The target is archaemetzincin from unclassified Candidatus Bathyarchaeota.

Target sequence: MRIAILRVGSVDIDIMESIQRELCARFPGATCEILENTMPLPQDAYGESRYQYYSTTILARIQDYVEKSQADRVLGVTEVDLYVPRLNFVFGEAQCPGRTAIISLFRLKPEFYGKPSDWNLFAERSAKEAVHEIGHTLGLGHCHNSECIMFFSNSILDTDRKKPAFCESCYPPVLKRLKGLPRS

Starting binder sequence: QDFGFIQLDFTVEEMIEKNRPKYEAMTEEEREEFIKAIEEGDFEAFDISYRVAQRLGLPYTLPF

Modelled complex:
Amino acid sequence: MRIAILRVGSVDIDIMESIQRELCARFPGATCEILENTMPLPQDAYGESRYQYYSTTILARIQDYVEKSQADRVLGVTEVDLYVPRLNFVFGEAQCPGRTAIISLFRLKPEFYGKPSDWNLFAERSAKEAVHEIGHTLGLGHCHNSECIMFFSNSILDTDRKKPAFCESCYPPVLKRLKGLPRS
Amino acid sequence: QDFGFIQLDFTVEEMIEKNRPKYEAMTEEEREEFIKAIEEGDFEAFDISYRVAQRLGLPYTLPF
């Protein structure tokens, strides 16, 4: 499986490289490339009264932006806060199944919660969200095991509790779908 | 203001209409679970809708 990681707006290379390493570690035989080009934040996705971007619009723009890429999966990474209608925010959004996903780093930073900077915690959270969203692109829904990476994170506390790994129930479906790439 | 807790702001009617083709294809048990999840503000409503979309071969995105 070839995973491309796309910056959506300006994103620090250090966190992009951390996400790259974890994605390669978690998906057997995966290669992961950080794209040189950065996709601009689509202004028509900005909710001015919310100070947030509509993730569904960004996800559609990612699909168009990478149409000619040969990657099996594309993960967008953005620094801005995301929403969908009738939710106050989301950590990310993914096609399920599909090719594209987006994660937001905005609420993964310890500083967002009034805590001191902590690179390791930030990197761990970011890697977990990346693995989770790629799991959705493979067609996995949510798992009820609170330690599984596919557990729904209602808050950052759920993200901190769960592991960056698929549980015994979720891992076999991942392996099956990896064998089915790109169109089996 | 809602620091780190995701909150649903849907009525039952809004969720049914947003999911009309999938809702009509739900079993009675799925409909009961779907309505209950919406009333409780439970994200399980999205997983139920996904299971139905998958059964129908429809595209779906999961927010979170």

All structures and binding effects described here are computed, and none has been measured.

Q: The starting binder is the first reference. How does a mutant with G to I at position 4, I to M at position 6 and F to A at position 64 compare?

A: It is inferior by the score. In the reference, binder I6 rests against target F89, F91 and F152, binder F64 meets target H142 and F152, and binder G4 only grazes the surface. The mutant cannot be placed reliably. Disturbed hydrophobic packing is a plausible cause, but no single replacement can be blamed.

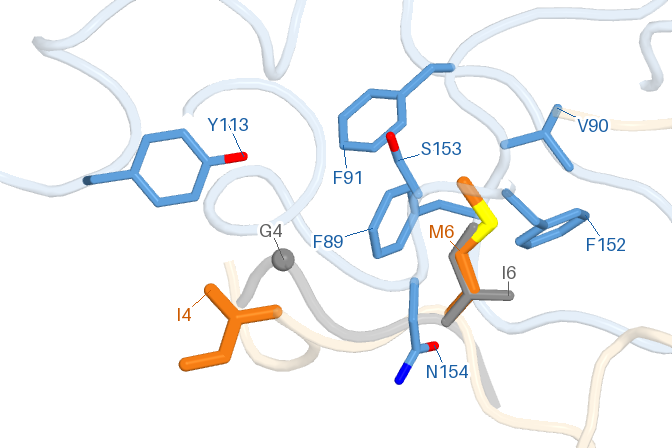
I to M at position 6 and G to I at position 4 near target F89, F91 and F152, with old side chains gray, new ones orange and target residues blue. Dashes in these pictures mark polar contacts in a single prediction; the text goes by what most predictions agree on, which may be fewer bonds.

Q: What does I to A at position 6 do on its own?

A: It is predicted to be harmful. Alanine keeps only a methyl group where the binder's loop had reached three target phenylalanines, and no dependable complex emerges. The larger side chain probably helps anchor this loop.

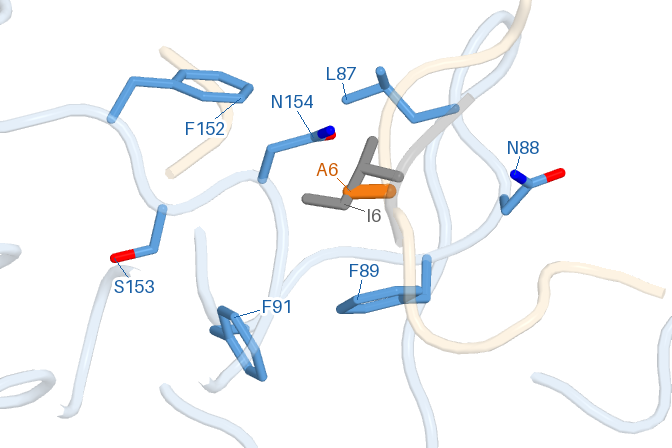
I to A at position 6, beside target F89, F91 and F152.

Q: And I to G at position 6?

A: This mutant is far inferior by the score, and its placement is uncertain. Glycine removes the side chain and adds flexibility, which may also unsettle the backbone hydrogen bonding between binder I6 and target N154.

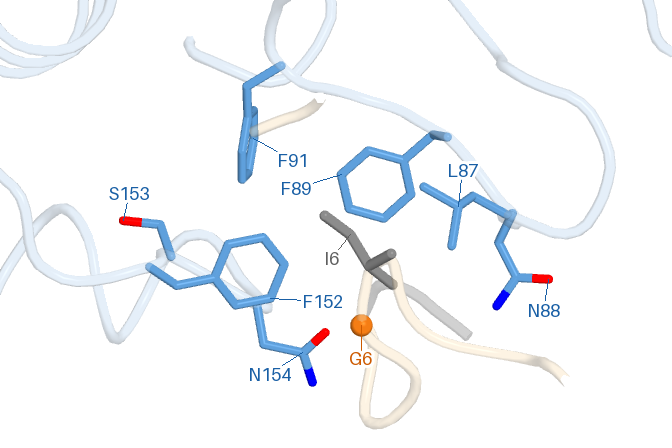
I to G at position 6, with target F89, F91, F152 and N154.

Q: How does F to Y at position 5 fare?

A: It is predicted to be harmless, with no clear gain, so the reference stays. Either ring in this binder loop lies against target S155 while the backbone bonds to target N88. The added hydroxyl finds no new partner.

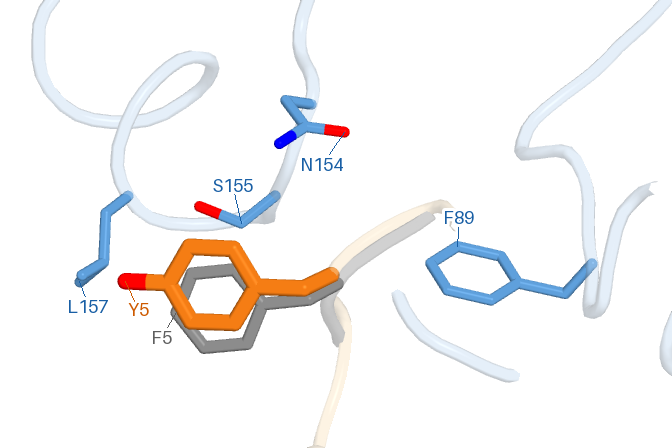
F to Y at position 5, near target F89 and S155.

Q: What follows from G to L at position 4, Y to F at position 60 and L to R at position 62?

A: The combination is inferior by the score. Binder Y60 and L62 normally pair their loop backbones with target C96 and A94, respectively, and the leucine lies against target C96, H136 and H142. A charged arginine may suit that site poorly, but three replacements and no reliable structure leave the cause open.

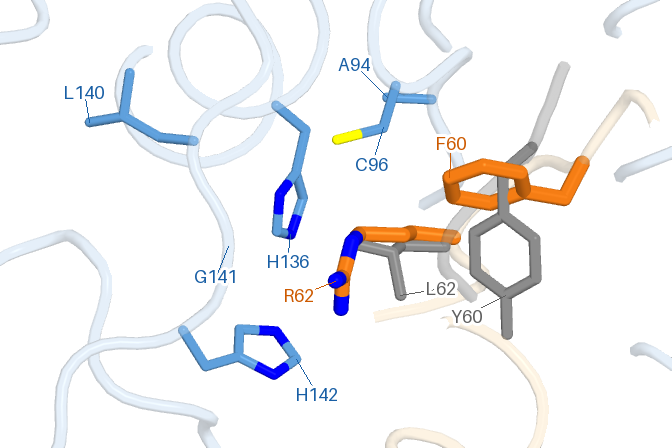
L to R at position 62 and Y to F at position 60, with target C96, H136 and H142.

Q: What is the effect of F to M at position 10?

A: The mutant is about level by the score and is not kept. Methionine leans on target R86 as phenylalanine did, suggesting that this loop position needs no ring. Binder I6, Q7 and L8 pick up contacts without a clear benefit.

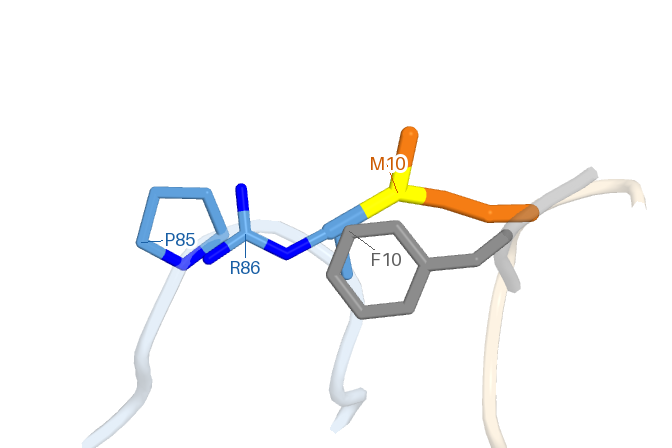
F to M at position 10, beside target P85 and R86.

Q: How does Y to W at position 50 compare?

A: It is superior by the score and becomes the reference. From the binder's third helix, tyrosine touched target C96 and G141 and hydrogen-bonded to the backbone of target G139. Tryptophan keeps that packing, extends it to target L140 and bonds to the backbone of target C96 instead. Its broader ring system probably covers the patch better while still offering a hydrogen-bond donor.

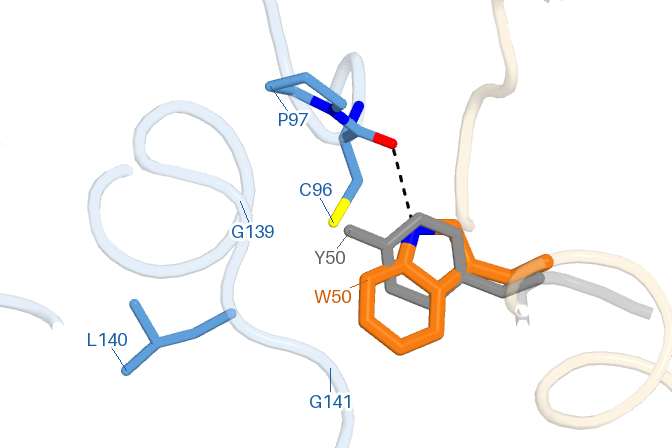
Y to W at position 50, with target C96, G139, L140 and G141.

Q: With binder W50 carried forward, what comes of D to E at position 2, E to H at position 14 and L to I at position 62?

A: Together they are predicted to be very harmful. In the reference, binder D2 hydrogen-bonds to target N88 and forms a salt bridge with target R107, while E14 in the binder's first helix pairs with target R86. Neither new residue holds a steady contact. Binder I62 keeps the leucine's partners, so the lost charge pairs are a tempting explanation, though its different branching could matter too.

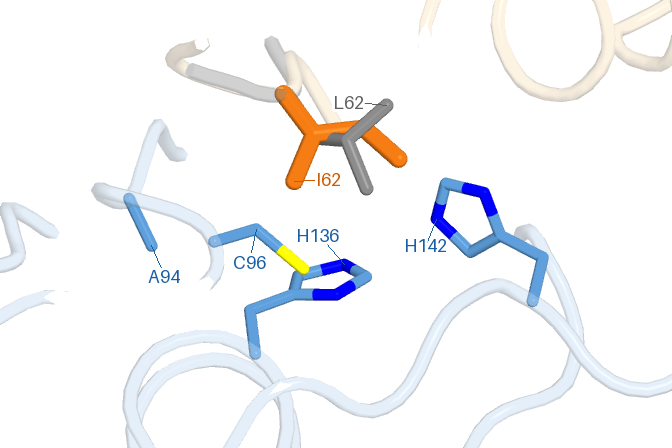
L to I at position 62, among target A94, C96, H136 and H142.

Q: What about F to R at position 64?

A: It is far inferior by the score. The binder's terminal phenylalanine lay against target L87, H142 and F152. Arginine leaves these for other contacts, including a salt bridge with target E129 and hydrogen bonds to target H132, S153 and T159, but it also approaches the positive target K162. Lost hydrophobic packing, repulsion and the cost of shedding water may outweigh the new bonds.

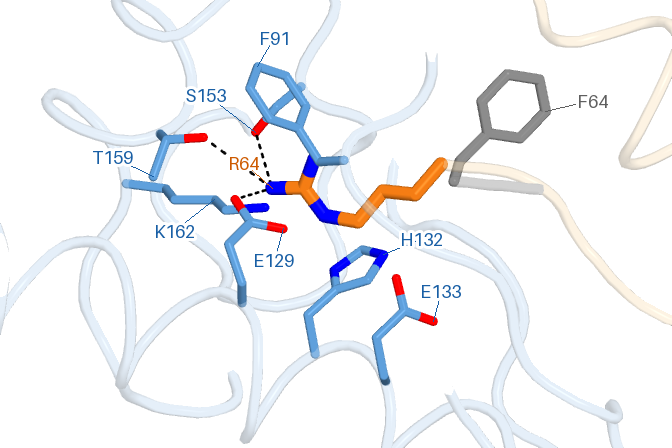
F to R at position 64, near target E129, H132 and K162.

Q: How does a mutant fare with D to E at position 2, F to Y at position 5 and W to V at position 50?

A: The set is predicted to be strongly harmful. Binder E2 loses the aspartate's links to target N88 and R107, and V50 merely brushes target C96, giving up the tryptophan's broad contact and hydrogen bond. Binder Y5 keeps its contacts and was neutral alone, so suspicion falls on the other two replacements.

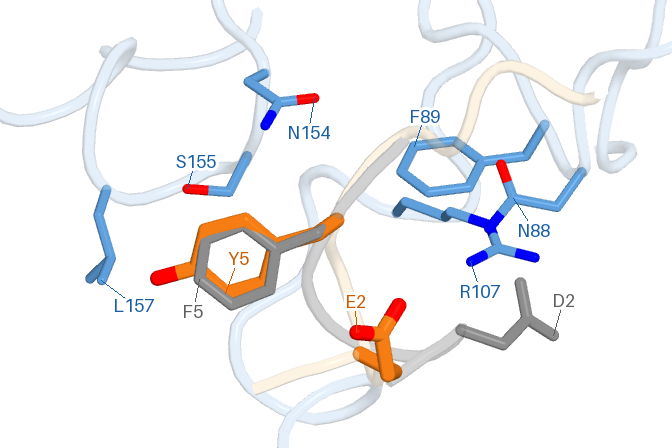
F to Y at position 5 and D to E at position 2, with target N88, R107 and S155.

Q: What does F to Y at position 64 do?

A: The mutant is inferior by the score. Tyrosine retains the backbone bond to target G92, but its packing shifts from target L87, H142 and F152 to G92, H132 and E133. The hydroxyl may be hard to accommodate where the unsubstituted ring sat.

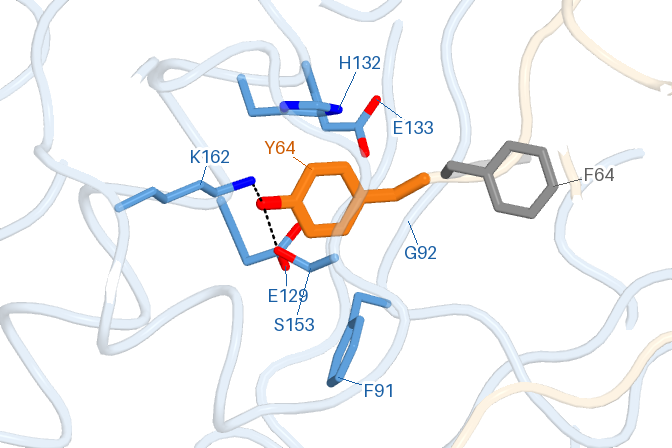
F to Y at position 64, beside target G92, H132 and E133.

Q: How does L to K at position 8 turn out?

A: It is predicted to be very harmful. Binder L8 makes a leucine-to-leucine contact with target L87, and with lysine there the binder finds no trustworthy placement. A charge is probably unwelcome at this nonpolar contact.

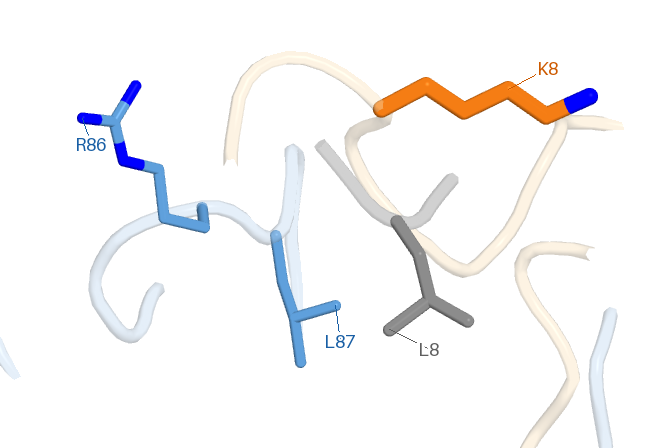
L to K at position 8, laid onto the reference's pose beside target R86 and L87.

Q: What is the result of Y to L at position 60?

A: This mutant is far inferior by the score and yields no reliable complex. Binder Y60 engages target C96 through a backbone bond that leucine could also make, so the contacts do not explain the result.

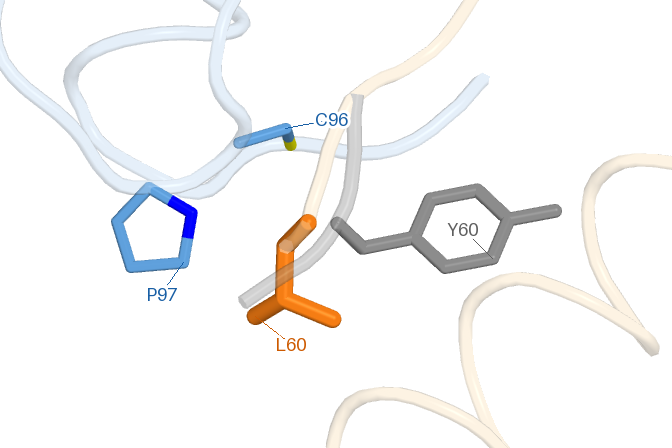
Y to L at position 60, next to target C96 and P97.

Q: How does I to T at position 6 compare?

A: It is predicted to be highly harmful. Threonine still touches target F89, F152 and N154 and adds a hydrogen bond to the F89 backbone, but it no longer reaches target F91. The salt bridge from binder E14 to target R86 also disappears. As with alanine and glycine, the side chain probably offers this aromatic patch too little nonpolar surface.

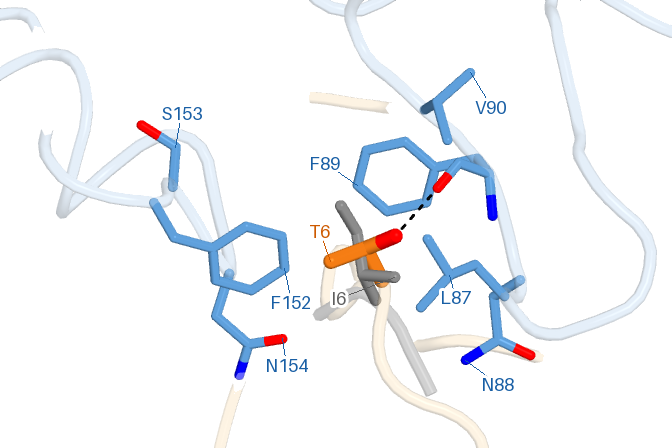
I to T at position 6, with target F89, F152 and N154.

Q: What happens with D to W at position 9, F to Q at position 10 and L to V at position 62?

A: The mutant is far inferior by the score. Binder D9 and F10 both rested on target R86, with D9 also pairing backbones with it, and valine is shorter than the leucine that reached target H136 and H142. Either region could suffer, but the modelled complex is too uncertain to say which.

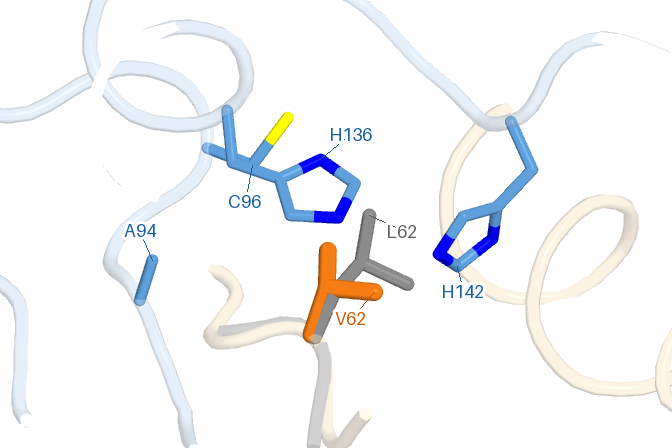
L to V at position 62, near target C96, H136 and H142.

Q: And L to F at position 62?

A: It is predicted to be very helpful, and this mutant becomes the reference. Phenylalanine preserves the backbone bond to target A94 and the packing against target C96, H136 and H142, and it also reaches target G141. Binder D47 gains a hydrogen bond to the backbone of target H142. A larger, flat ring seems to fill the space beside the histidines better.

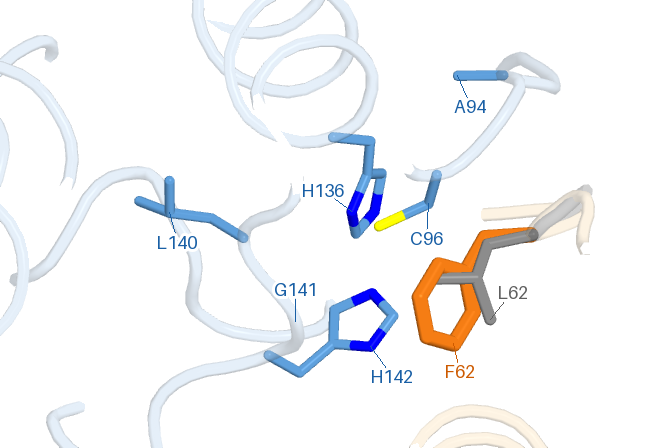
L to F at position 62, among target C96, H136, G141 and H142.

Q: With binder W50 and F62 in place, what comes of G to N at position 4, F to A at position 10 and F to I at position 64?

A: The mutant is superior by the score, and all three replacements enter the reference. Binder N4 now lies against target Y113, and A10 still touches target R86. Binder I64 gives up target L87 and the backbone bond to target G92, but stays on target H142 and F152, which arginine and tyrosine had left. Binder I6 picks up target L87. The gain cannot be assigned to any one replacement.

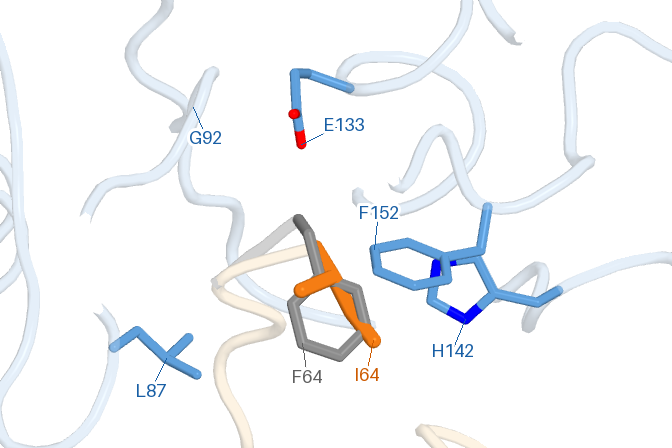
F to I at position 64, with target L87, H142 and F152.

Q: Against this reference, how does Y to E at position 60 fare?

A: It is predicted to be harmful and is not kept. The backbone bond to target C96 survives, but binder W50 loses target L140, binder F62 loses target G141, and binder D47 loses its bond to the backbone of target H142. New hydrogen bonds from binder Q54 and I64 apparently do not compensate. Given that leucine also fared poorly, the tyrosine may help position its neighbours.

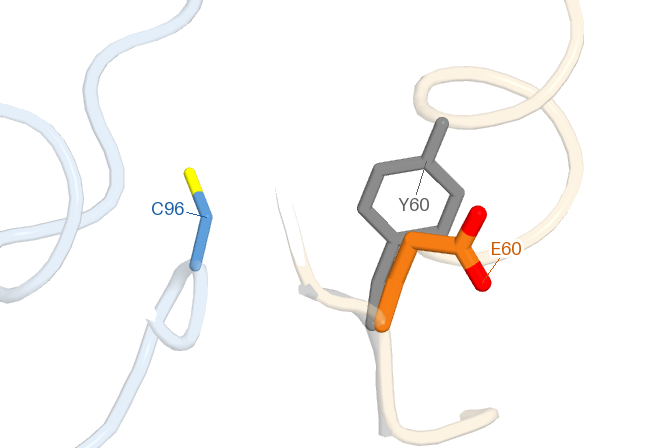
Y to E at position 60, beside target C96.

The best design overall is far superior to the start by the score. It carries G to N at position 4, F to A at position 10, Y to W at position 50, L to F at position 62 and F to I at position 64.

Final binder sequence: QDFNFIQLDATVEEMIEKNRPKYEAMTEEEREEFIKAIEEGDFEAFDISWRVAQRLGLPYTFPI

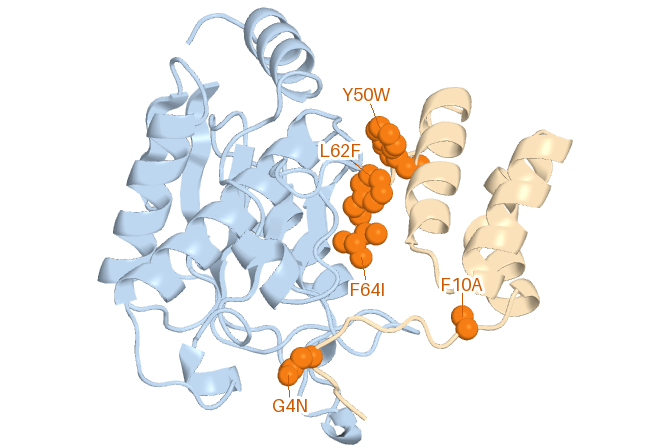
The whole final complex, with the target pale blue, the binder pale orange and the side chains that differ from the start as orange spheres.

For this target, the predictions favor two binder loops that pair with the target's backbone and hold nonpolar side chains against it. In the first, they favor isoleucine at position 6 for target F89, F91 and F152, and leucine at position 8 for target L87. In the second, they favor tyrosine at position 60, phenylalanine at position 62 beside target H136 and H142, and a hydrophobic residue such as isoleucine or phenylalanine at position 64. Between the loops, tryptophan at position 50 covers target C96, L140 and G141. The binder's acidic residues at positions 2 and 14 seem worth keeping, though neither was changed alone, while positions 5 and 10 tolerate some variation.

The predictions disfavor a small or polar residue at position 6, lysine at position 8, leucine or glutamate at position 60, and arginine or tyrosine at position 64. At positions 6 and 64, they favor keeping the hydrophobic fit even when a replacement offers new polar bonds.